# Mutating a nanobody against bacterial thioredoxin 2

The target was bacterial thioredoxin 2.

Target sequence: MSTQTITSENFRDTIDKDGIVLLDFWADWCGPCKRFSPVYEQVSEEYPDHVFGKIDTEANQELAAGLQIQSIPTLMAFRDGILVYRDAGALPPRR

Starting nanobody, numbered sequentially along the chain: DVQLQASGGGSVQAGGSLRLSCVASQNISDFMVMGWYRQVPGSQRERVALILFGIPLYAGSVEGRFTISRDNAKNSIYLQMNNLKPEDSAVYYCRALSSSGYWGQGTQVTVSS

The two are predicted to dock like this:
């Protein structure tokens, strides 16, 4: 019912799970990330059937670079292993 | 300060549909989370549906029957409620959350068996 720490070691297995997997990319120096974190944690407790991951971009720099994370906070969502949302500032999905 | 105005409640027979609306007093693109909660008298408010950035999330009891949506041009979110059941009867509250949390006035939904 809480957030999970995601690293390069468990990233692939995490995003391949059935259902919805959310990933919050953050760093300690990021003020907006720290303001978002309690909201993300609250939602994770309310939706226990989904995976709410957190990725420390400072500790996982190669993973963040490979995913082209250029700003934080960034939120990604996978459904059944397919990336369905990527939101570095509340942009709606493209069609 | 943000005001949220919920509307669209009413009485329907089981199996029917309702559409709830929530209009915000400021630009809704500023909120990280918007969504709907509901409360039956004597119980705590329970989650129904949220939009987290652009991602809809649903309580298991309503998934497949309810659809949350967002219209930034109208500063509104909506909850389309289909195949309503008597257990969906409650006061429905709109919520918006960023650095501060805001609740709207409730709108009553009553589903007859």
């Amino acid at each position: 019912m809480s957030t999970q720490t995601i690293t390069s070691e468990n990233f692939r297995d995490t995003i391949d799970k059935d259902g919805i997997v959310l990933l919050d990319f953050w760093a300690d120096w990021c003020g907006p990330c720290k303001r978002f974190s309690p909201v993300y944690e609250q939602v994770s407790e309310e939706y226990p059937d989904h995976v709410f991951g957190k990725i420390d971009t400072e500790a996982n720099q190669e993973l963040a670079a490979g995913l082209q994370i250029q700003s934080i906070p960034t939120l990604m969502a996978f459904r059944d292993g397919i990336l369905v949302y990527r939101d570095a500032g509340a942009l709606p999905p493209r069609r | 300060d943000v005001q949220l105005q919920a509307s669209g409640g009413g009485s329907v027979q089981a199996g029917g549909s309702l559409r709830l609306s929530c209009v915000a007093s400021q630009n809704i693109s500023d909120f990280m989370v918007m969504g709907w909660y509901r409360q039956v008298p004597g119980s705590q408010r329970e989650r129904v549906a949220l939009i987290l950035f652009g991602i809809p999330l649903y309580a298991g009891s309503v998934e497949g029957r309810f659809t949350i949506s967002r219209d930034n041009a109208k500063n509104s979110i909506y909850l389309q409620m289909n195949n309503l059941k008597p257990e969906d009867s409650a006061v429905y509250y709109c919520r918006a959350l960023s650095s501060s949390g805001y609740w709207g006035q409730g709108t009553q939904v009553t589903v007859s068996s």

All structures described here, and all gains, losses and neutral effects, were computed rather than measured.

## 1. S98W

When S98W was made in the binder's CDR3, predicted binding went down. The serine had only grazed target V39, and the tryptophan variant could not be placed reliably on the target. The large ring may have been hard to accommodate at this edge of the interface.

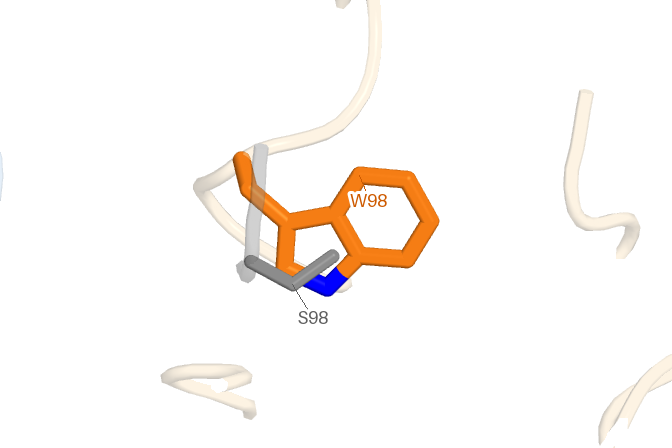
S98W, with no target residue near enough to draw; close-ups show the old side chain in gray, the new one in orange and target residues in blue. Here and below, any dashes link polar atoms that lie close in one sampled model; the discussion ignores those that don't recur across predictions.

## 2. L57W

L57W, in CDR2, was strongly unfavorable for predicted binding. The leucine had packed against target I20, L22 and Y47, a largely hydrophobic patch, and no dependable pose emerged with tryptophan. Hydrophobicity alone was evidently insufficient, and the rigid indole probably fitted the patch poorly.

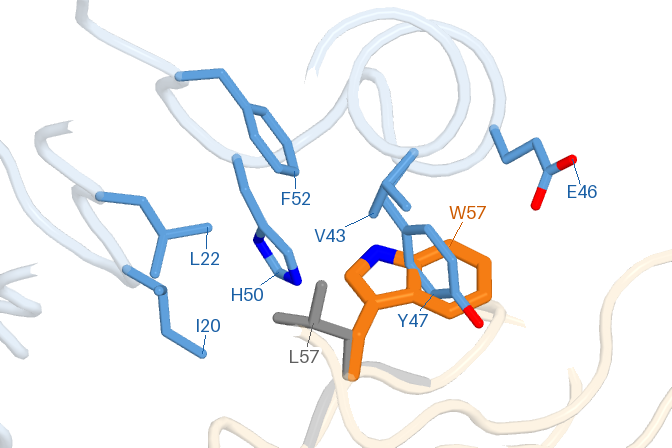
L57W laid onto the earlier pose, near target I20, L22, Y47 and F52.

## 3. G54Y

G54Y was binding-neutral in the prediction. In CDR2, the glycine's backbone hydrogen bond to target Y85 gave way to one with target D87, against which the tyrosine also packed. Binder M32 gained contact with target P32, and binder I55 with D87, but I55 lost target L22 and binder L52 lost target F36 and Y40. The exchanges apparently balanced, and the glycine was kept.

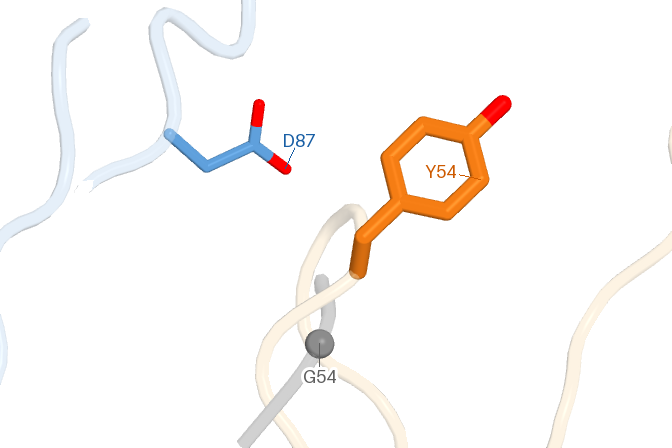
G54Y beside target D87.

## 4. L57Y

With L57Y, the binder was predicted to fall far short of the best design so far. The leucine's packing on target I20, L22 and Y47 was replaced by an uncertain pose. As with tryptophan, a flat aromatic ring seemed a poor substitute for a branched aliphatic side chain.

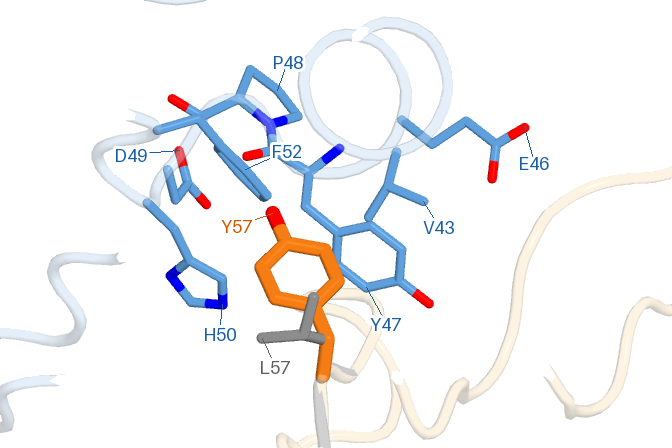
L57Y laid onto the earlier pose, near target V43, Y47, H50 and F52.

## 5. V33I

The V33I variant, set against the best design so far, was a much weaker binder in the model. This CDR1 valine had lightly touched the target's helical residues V39 and V43, and the isoleucine variant had no reliable pose. Such faint contacts did not explain so large a loss from one added carbon.

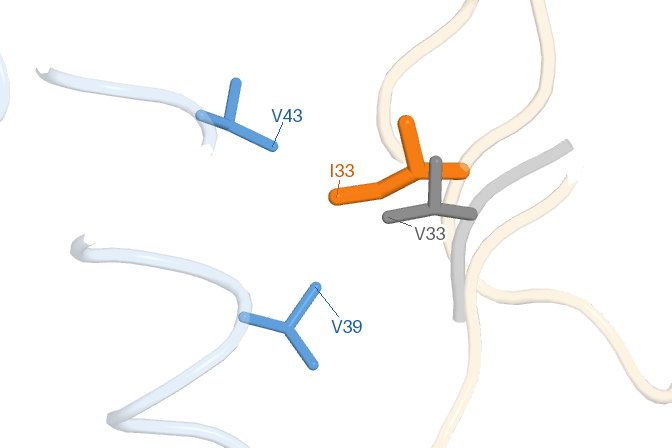
V33I with target V39 and V43.

## 6. L57T

The binder with L57T was expected to bind far less tightly than the best design so far, and its position on the target was unresolved. Threonine is shorter and more polar than leucine, so it probably could not cover target I20, L22 and Y47 as well. Going smaller had served no better than going larger.

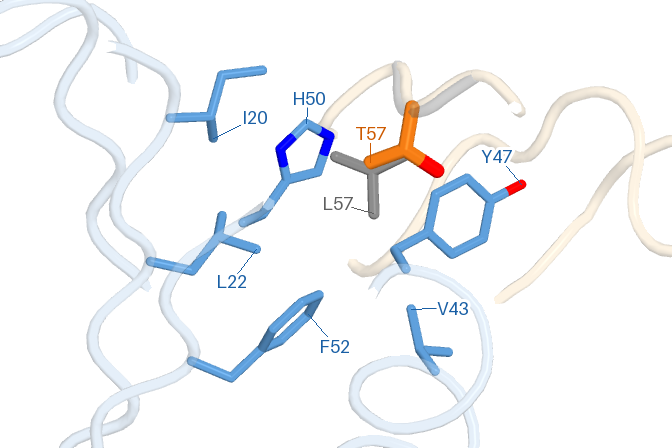
L57T laid onto the earlier pose, near target I20, L22, Y47 and F52.

## 7. A59V and R95N

When A59V and R95N were made together, predicted binding dropped sharply. Binder A59, in CDR2, had brushed target Y47, while binder R95, in CDR3, had brushed target Q42 and E46. The variant yielded no trustworthy pose. Added bulk at 59 or the loss of a positive charge near E46 might have mattered, but the two could not be separated.

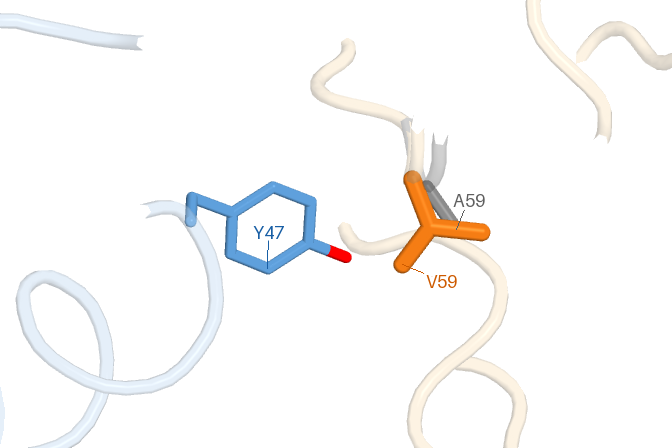
A59V laid onto the earlier pose, beside target Y47.

## 8. P56R

P56R was neutral for predicted binding. Neither proline nor arginine at this CDR2 position held a steady contact with the target, which may explain why so different a side chain was tolerated. Binder L52 lost its packing on target Y40, and binder L57 on target L22, without evident cost. The proline was retained.

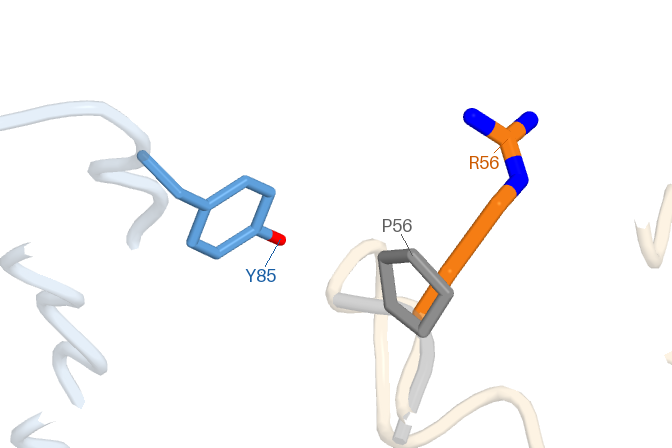
P56R near target Y85.

## 9. F53L and S98F

The pair F53L and S98F was a loss for predicted binding. Binder F53, in CDR2, had packed on target F36, L75 and D87, whereas binder S98 had only skimmed V39. The double mutant could not be positioned with confidence. The result echoed the earlier aromatic substitution at 98, although this design alone could not assign the loss to either mutation.

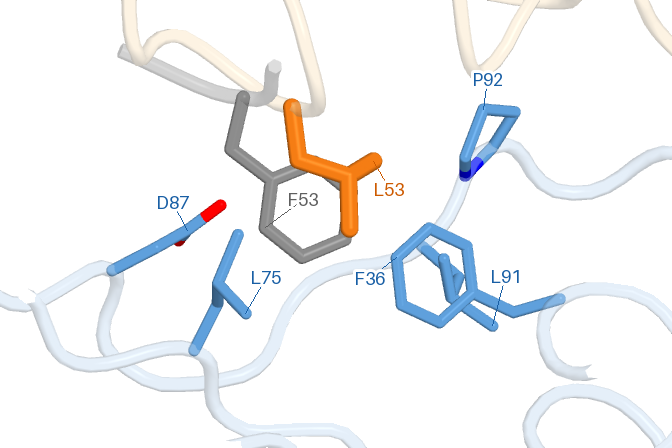
F53L with target F36, L75, D87, L91 and P92.

## 10. L52V

With L52V, the binder badly underperformed the best design so far in the prediction. This CDR2 leucine had packed on target F36 and Y40, from a helix, and L75, from a strand. No settled pose remained with valine, which is shorter and branches closer to the backbone. It probably lacked the reach to span this hydrophobic cluster.

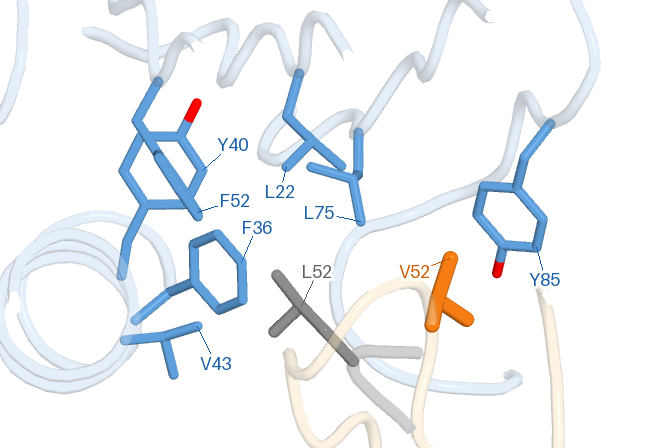
L52V among target F36, Y40, V43 and L75.

## 11. I55V and L97R

The variant carrying I55V and L97R was a weaker predicted binder than the best design so far. Binder I55, in CDR2, had covered the target's strand residues L22, L75, A77 and Y85, and binder L97, in CDR3, had rested on V39. The new pose was uncertain. One mutation trimmed a hydrophobic side chain and the other put a charge where a nonpolar contact had been, so either could have contributed.

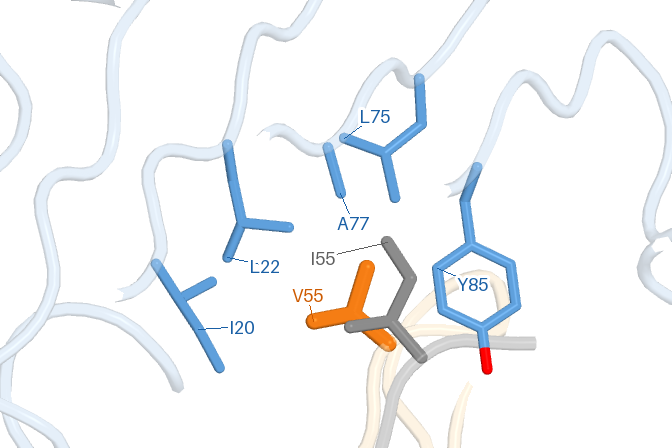
I55V laid onto the earlier pose, near target L22, L75, A77 and Y85.

## 12. P56V

The binder with P56V was expected to bind about as tightly as the best design so far. Like proline and arginine, valine made no lasting target contact. Binder F53 picked up target L91, while binder L52 and L57 again lost target Y40 and L22, respectively. Position 56 appeared permissive, and the mutation was not kept.

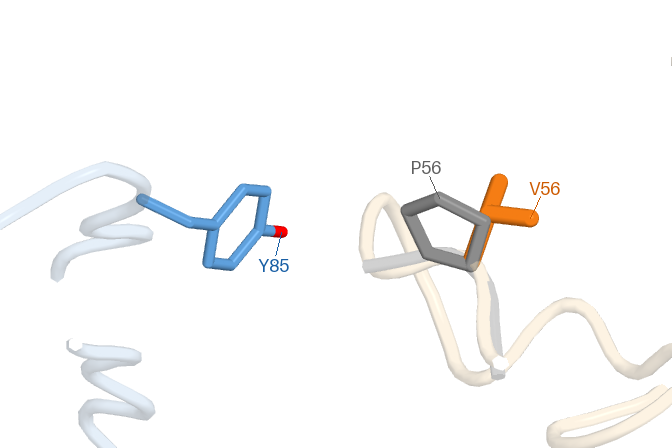
P56V near target Y85.

## 13. S99D

When S99D was made in CDR3, predicted binding went up. The serine had had no consistent partner, whereas the aspartate came into light contact with target R35 and R94. Binder F53 also gained packing on target L91. Attraction between the carboxylate and the arginines was a plausible cause, although the contacts were marginal. This became the best design so far, and later designs carried D99.

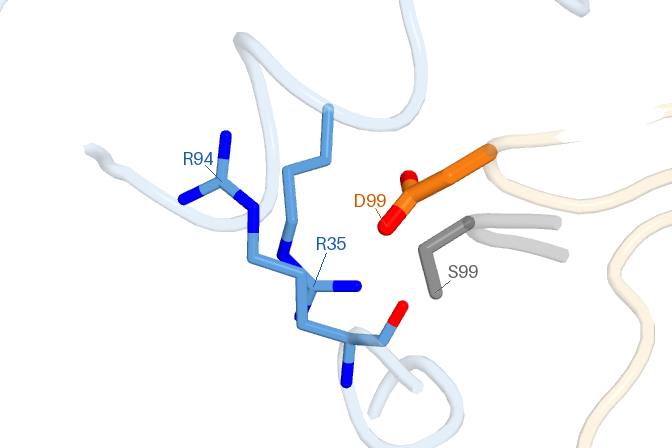
S99D with target R35 and R94.

## 14. L57R

L57R was highly unfavorable for predicted binding. In the D99 design, the leucine had packed on target L22, Y47 and F52, and the arginine variant had no credible pose. Burying a charge in that patch would be costly. Together with the tryptophan, tyrosine and threonine results, this suggested a site selective for both the shape and the nonpolar character of leucine.

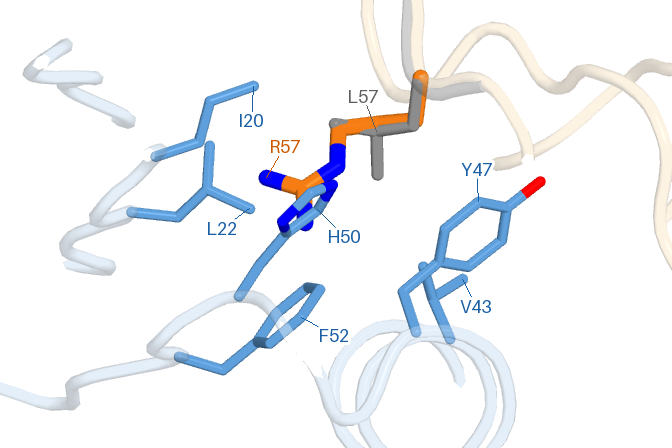
L57R laid onto the earlier pose, near target I20, L22, Y47 and F52.

## 15. F31Y and Y58R

F31Y with Y58R was a large loss for predicted binding. In CDR1, F31 had made no steady contact, but the tyrosine packed on target P32, F36, P73, G89, A90 and L91 and hydrogen-bonded to the G89 backbone. Binder S29 and F53 gained packing on target P92 and Y85, respectively, and binder R47 formed a salt bridge with target E46.

Against these gains, binder M32 lost target R35, F36 and V39. In CDR2, Y58 had lightly touched target Y47 and H50, whereas the arginine sat close to the like charge of target R79. Repulsion and the displaced methionine may have outweighed the new contacts, though neither mutation was tested alone.

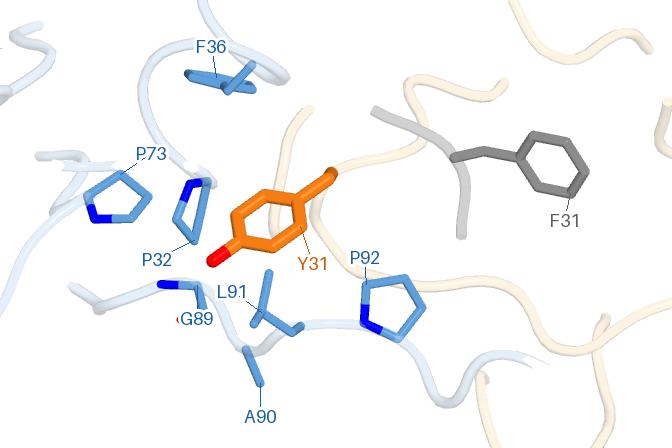
F31Y, with the old binder laid onto the new pose, near target P32, F36, P73, G89 and L91.

## 16. M32V and L52Y

With M32V and L52Y, the binder was computed to perform far below the best design so far. Binder M32, in CDR1, had packed on target R35, F36 and V39, and binder L52 on target F36, Y40 and L75. No reliable pose was found. Shortening one side chain while enlarging the other may have spoiled the fit around F36, but their separate effects were unknown.

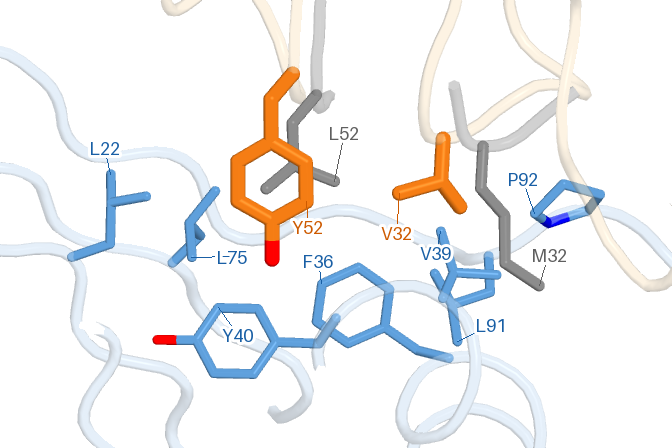
L52Y and M32V with target F36, V39, Y40 and L75.

## 17. F53L

The F53L variant, set against the best design so far, was a stronger predicted binder. Leucine packed on target F36, L75 and L91, just as phenylalanine had, while binder L52 lost contact with target Y40. The contacts did not explain the gain, though the smaller side chain may have fitted more comfortably. The result pointed toward S98F as the liability in design 9, with the caveat that D99 had been absent then. F53L was carried forward alongside S99D.

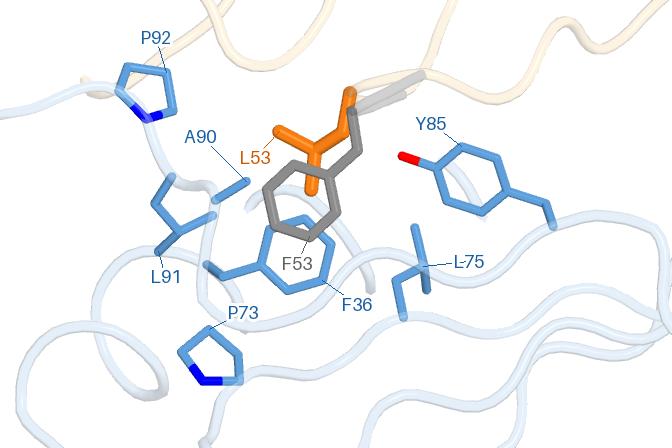
F53L with target F36, L75 and L91.

## 18. G54I

The binder with G54I was expected to bind less tightly than the best design so far. Isoleucine packed on target D87, but the backbone hydrogen bond to target Y85 disappeared. Binder L52 and P56 gained target Y40 and Y85, respectively, while binder L57 lost target I20. Tyrosine at 54 had replaced the hydrogen bond with another and isoleucine did not, which may explain their different outcomes.

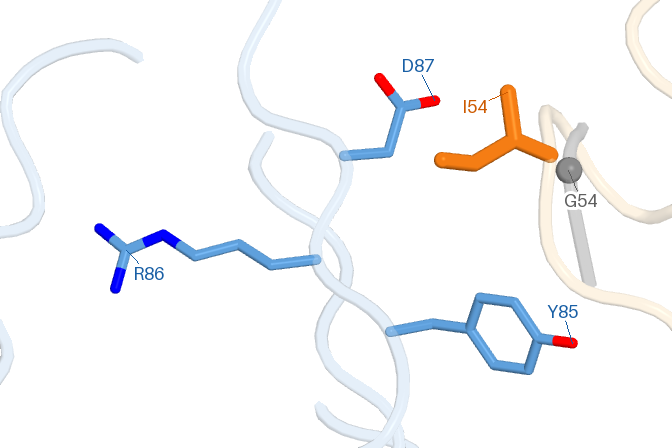
G54I with target Y85, R86 and D87.

## 19. M32F and I55Y

When M32F and I55Y were made together, predicted binding rose. Binder F32 kept the methionine's contacts with target R35, F36 and V39 and exchanged P92 for L91. Binder Y55 kept target L22, A77 and Y85, gave up L75, and reached I20 and V84. Binder L52 also regained target Y40. The rings may have covered these largely nonpolar surfaces more fully, though neither could be credited individually. Both mutations were kept.

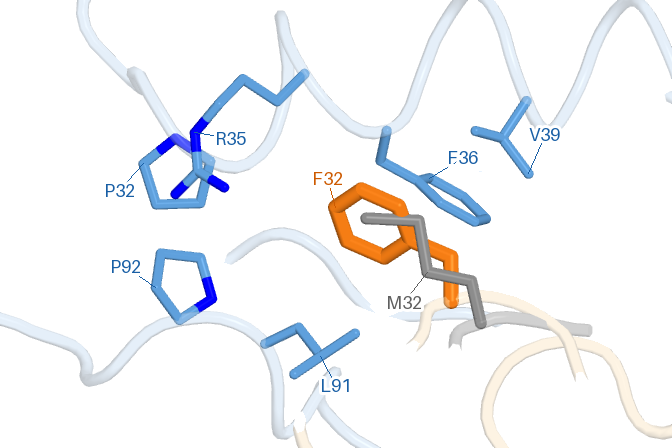
M32F with target R35, F36, V39, L91 and P92.

## The final design

The best design overall combined M32F, F53L, I55Y and S99D. It was predicted to bind far better than the starting nanobody, with a confidently modelled interface in which binder D99 formed a salt bridge with target R35.

Final sequence: DVQLQASGGGSVQAGGSLRLSCVASQNISDFFVMGWYRQVPGSQRERVALILLGYPLYAGSVEGRFTISRDNAKNSIYLQMNNLKPEDSAVYYCRALSDSGYWGQGTQVTVSS

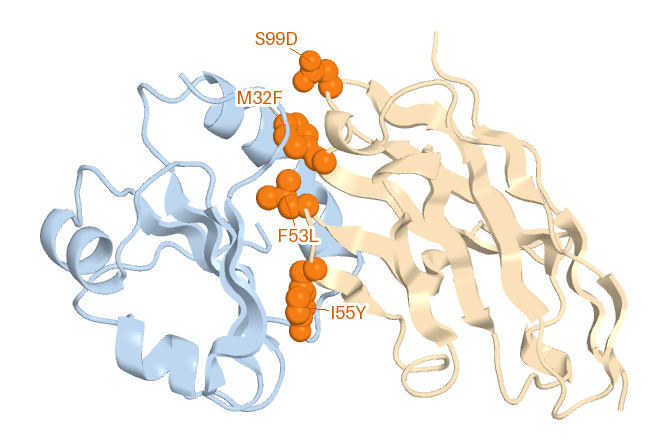
The final complex, with the target in pale blue, the binder in pale orange and the mutated side chains as orange spheres.

## What the target wanted from a binder

The predictions favored a hydrophobic CDR2 fitted across the target's helix and strands. Leucine suited binder position 52, against target F36, Y40, V43 and L75; position 53, against F36 and L75; and position 57, against L22, Y47 and F52. Aromatic side chains were favored as a pair at 32, over target F36 and V39, and at 55, over the strand surface that included L22, V84 and Y85. Position 54 did best when it kept a backbone hydrogen bond, as glycine did with Y85, while 56 was tolerant.

Polar contacts complemented this core. The predictions favored an acidic residue at binder position 99, facing target R35. In the framework, binder Y37 and R47 hydrogen-bonded to target E46, binder E63 paired with target R79, and binder L50 packed on target V43 and Y47, although none of these was tested by mutation.

The predictions argued against aromatic, small polar or charged replacements for binder L57, shortening L52, isoleucine at 33 or 54, and bulky aromatics at 98. Less certainly, because the evidence came from paired mutations, they disfavored a positive charge near target R79 or in place of binder L97, which packed on target V39.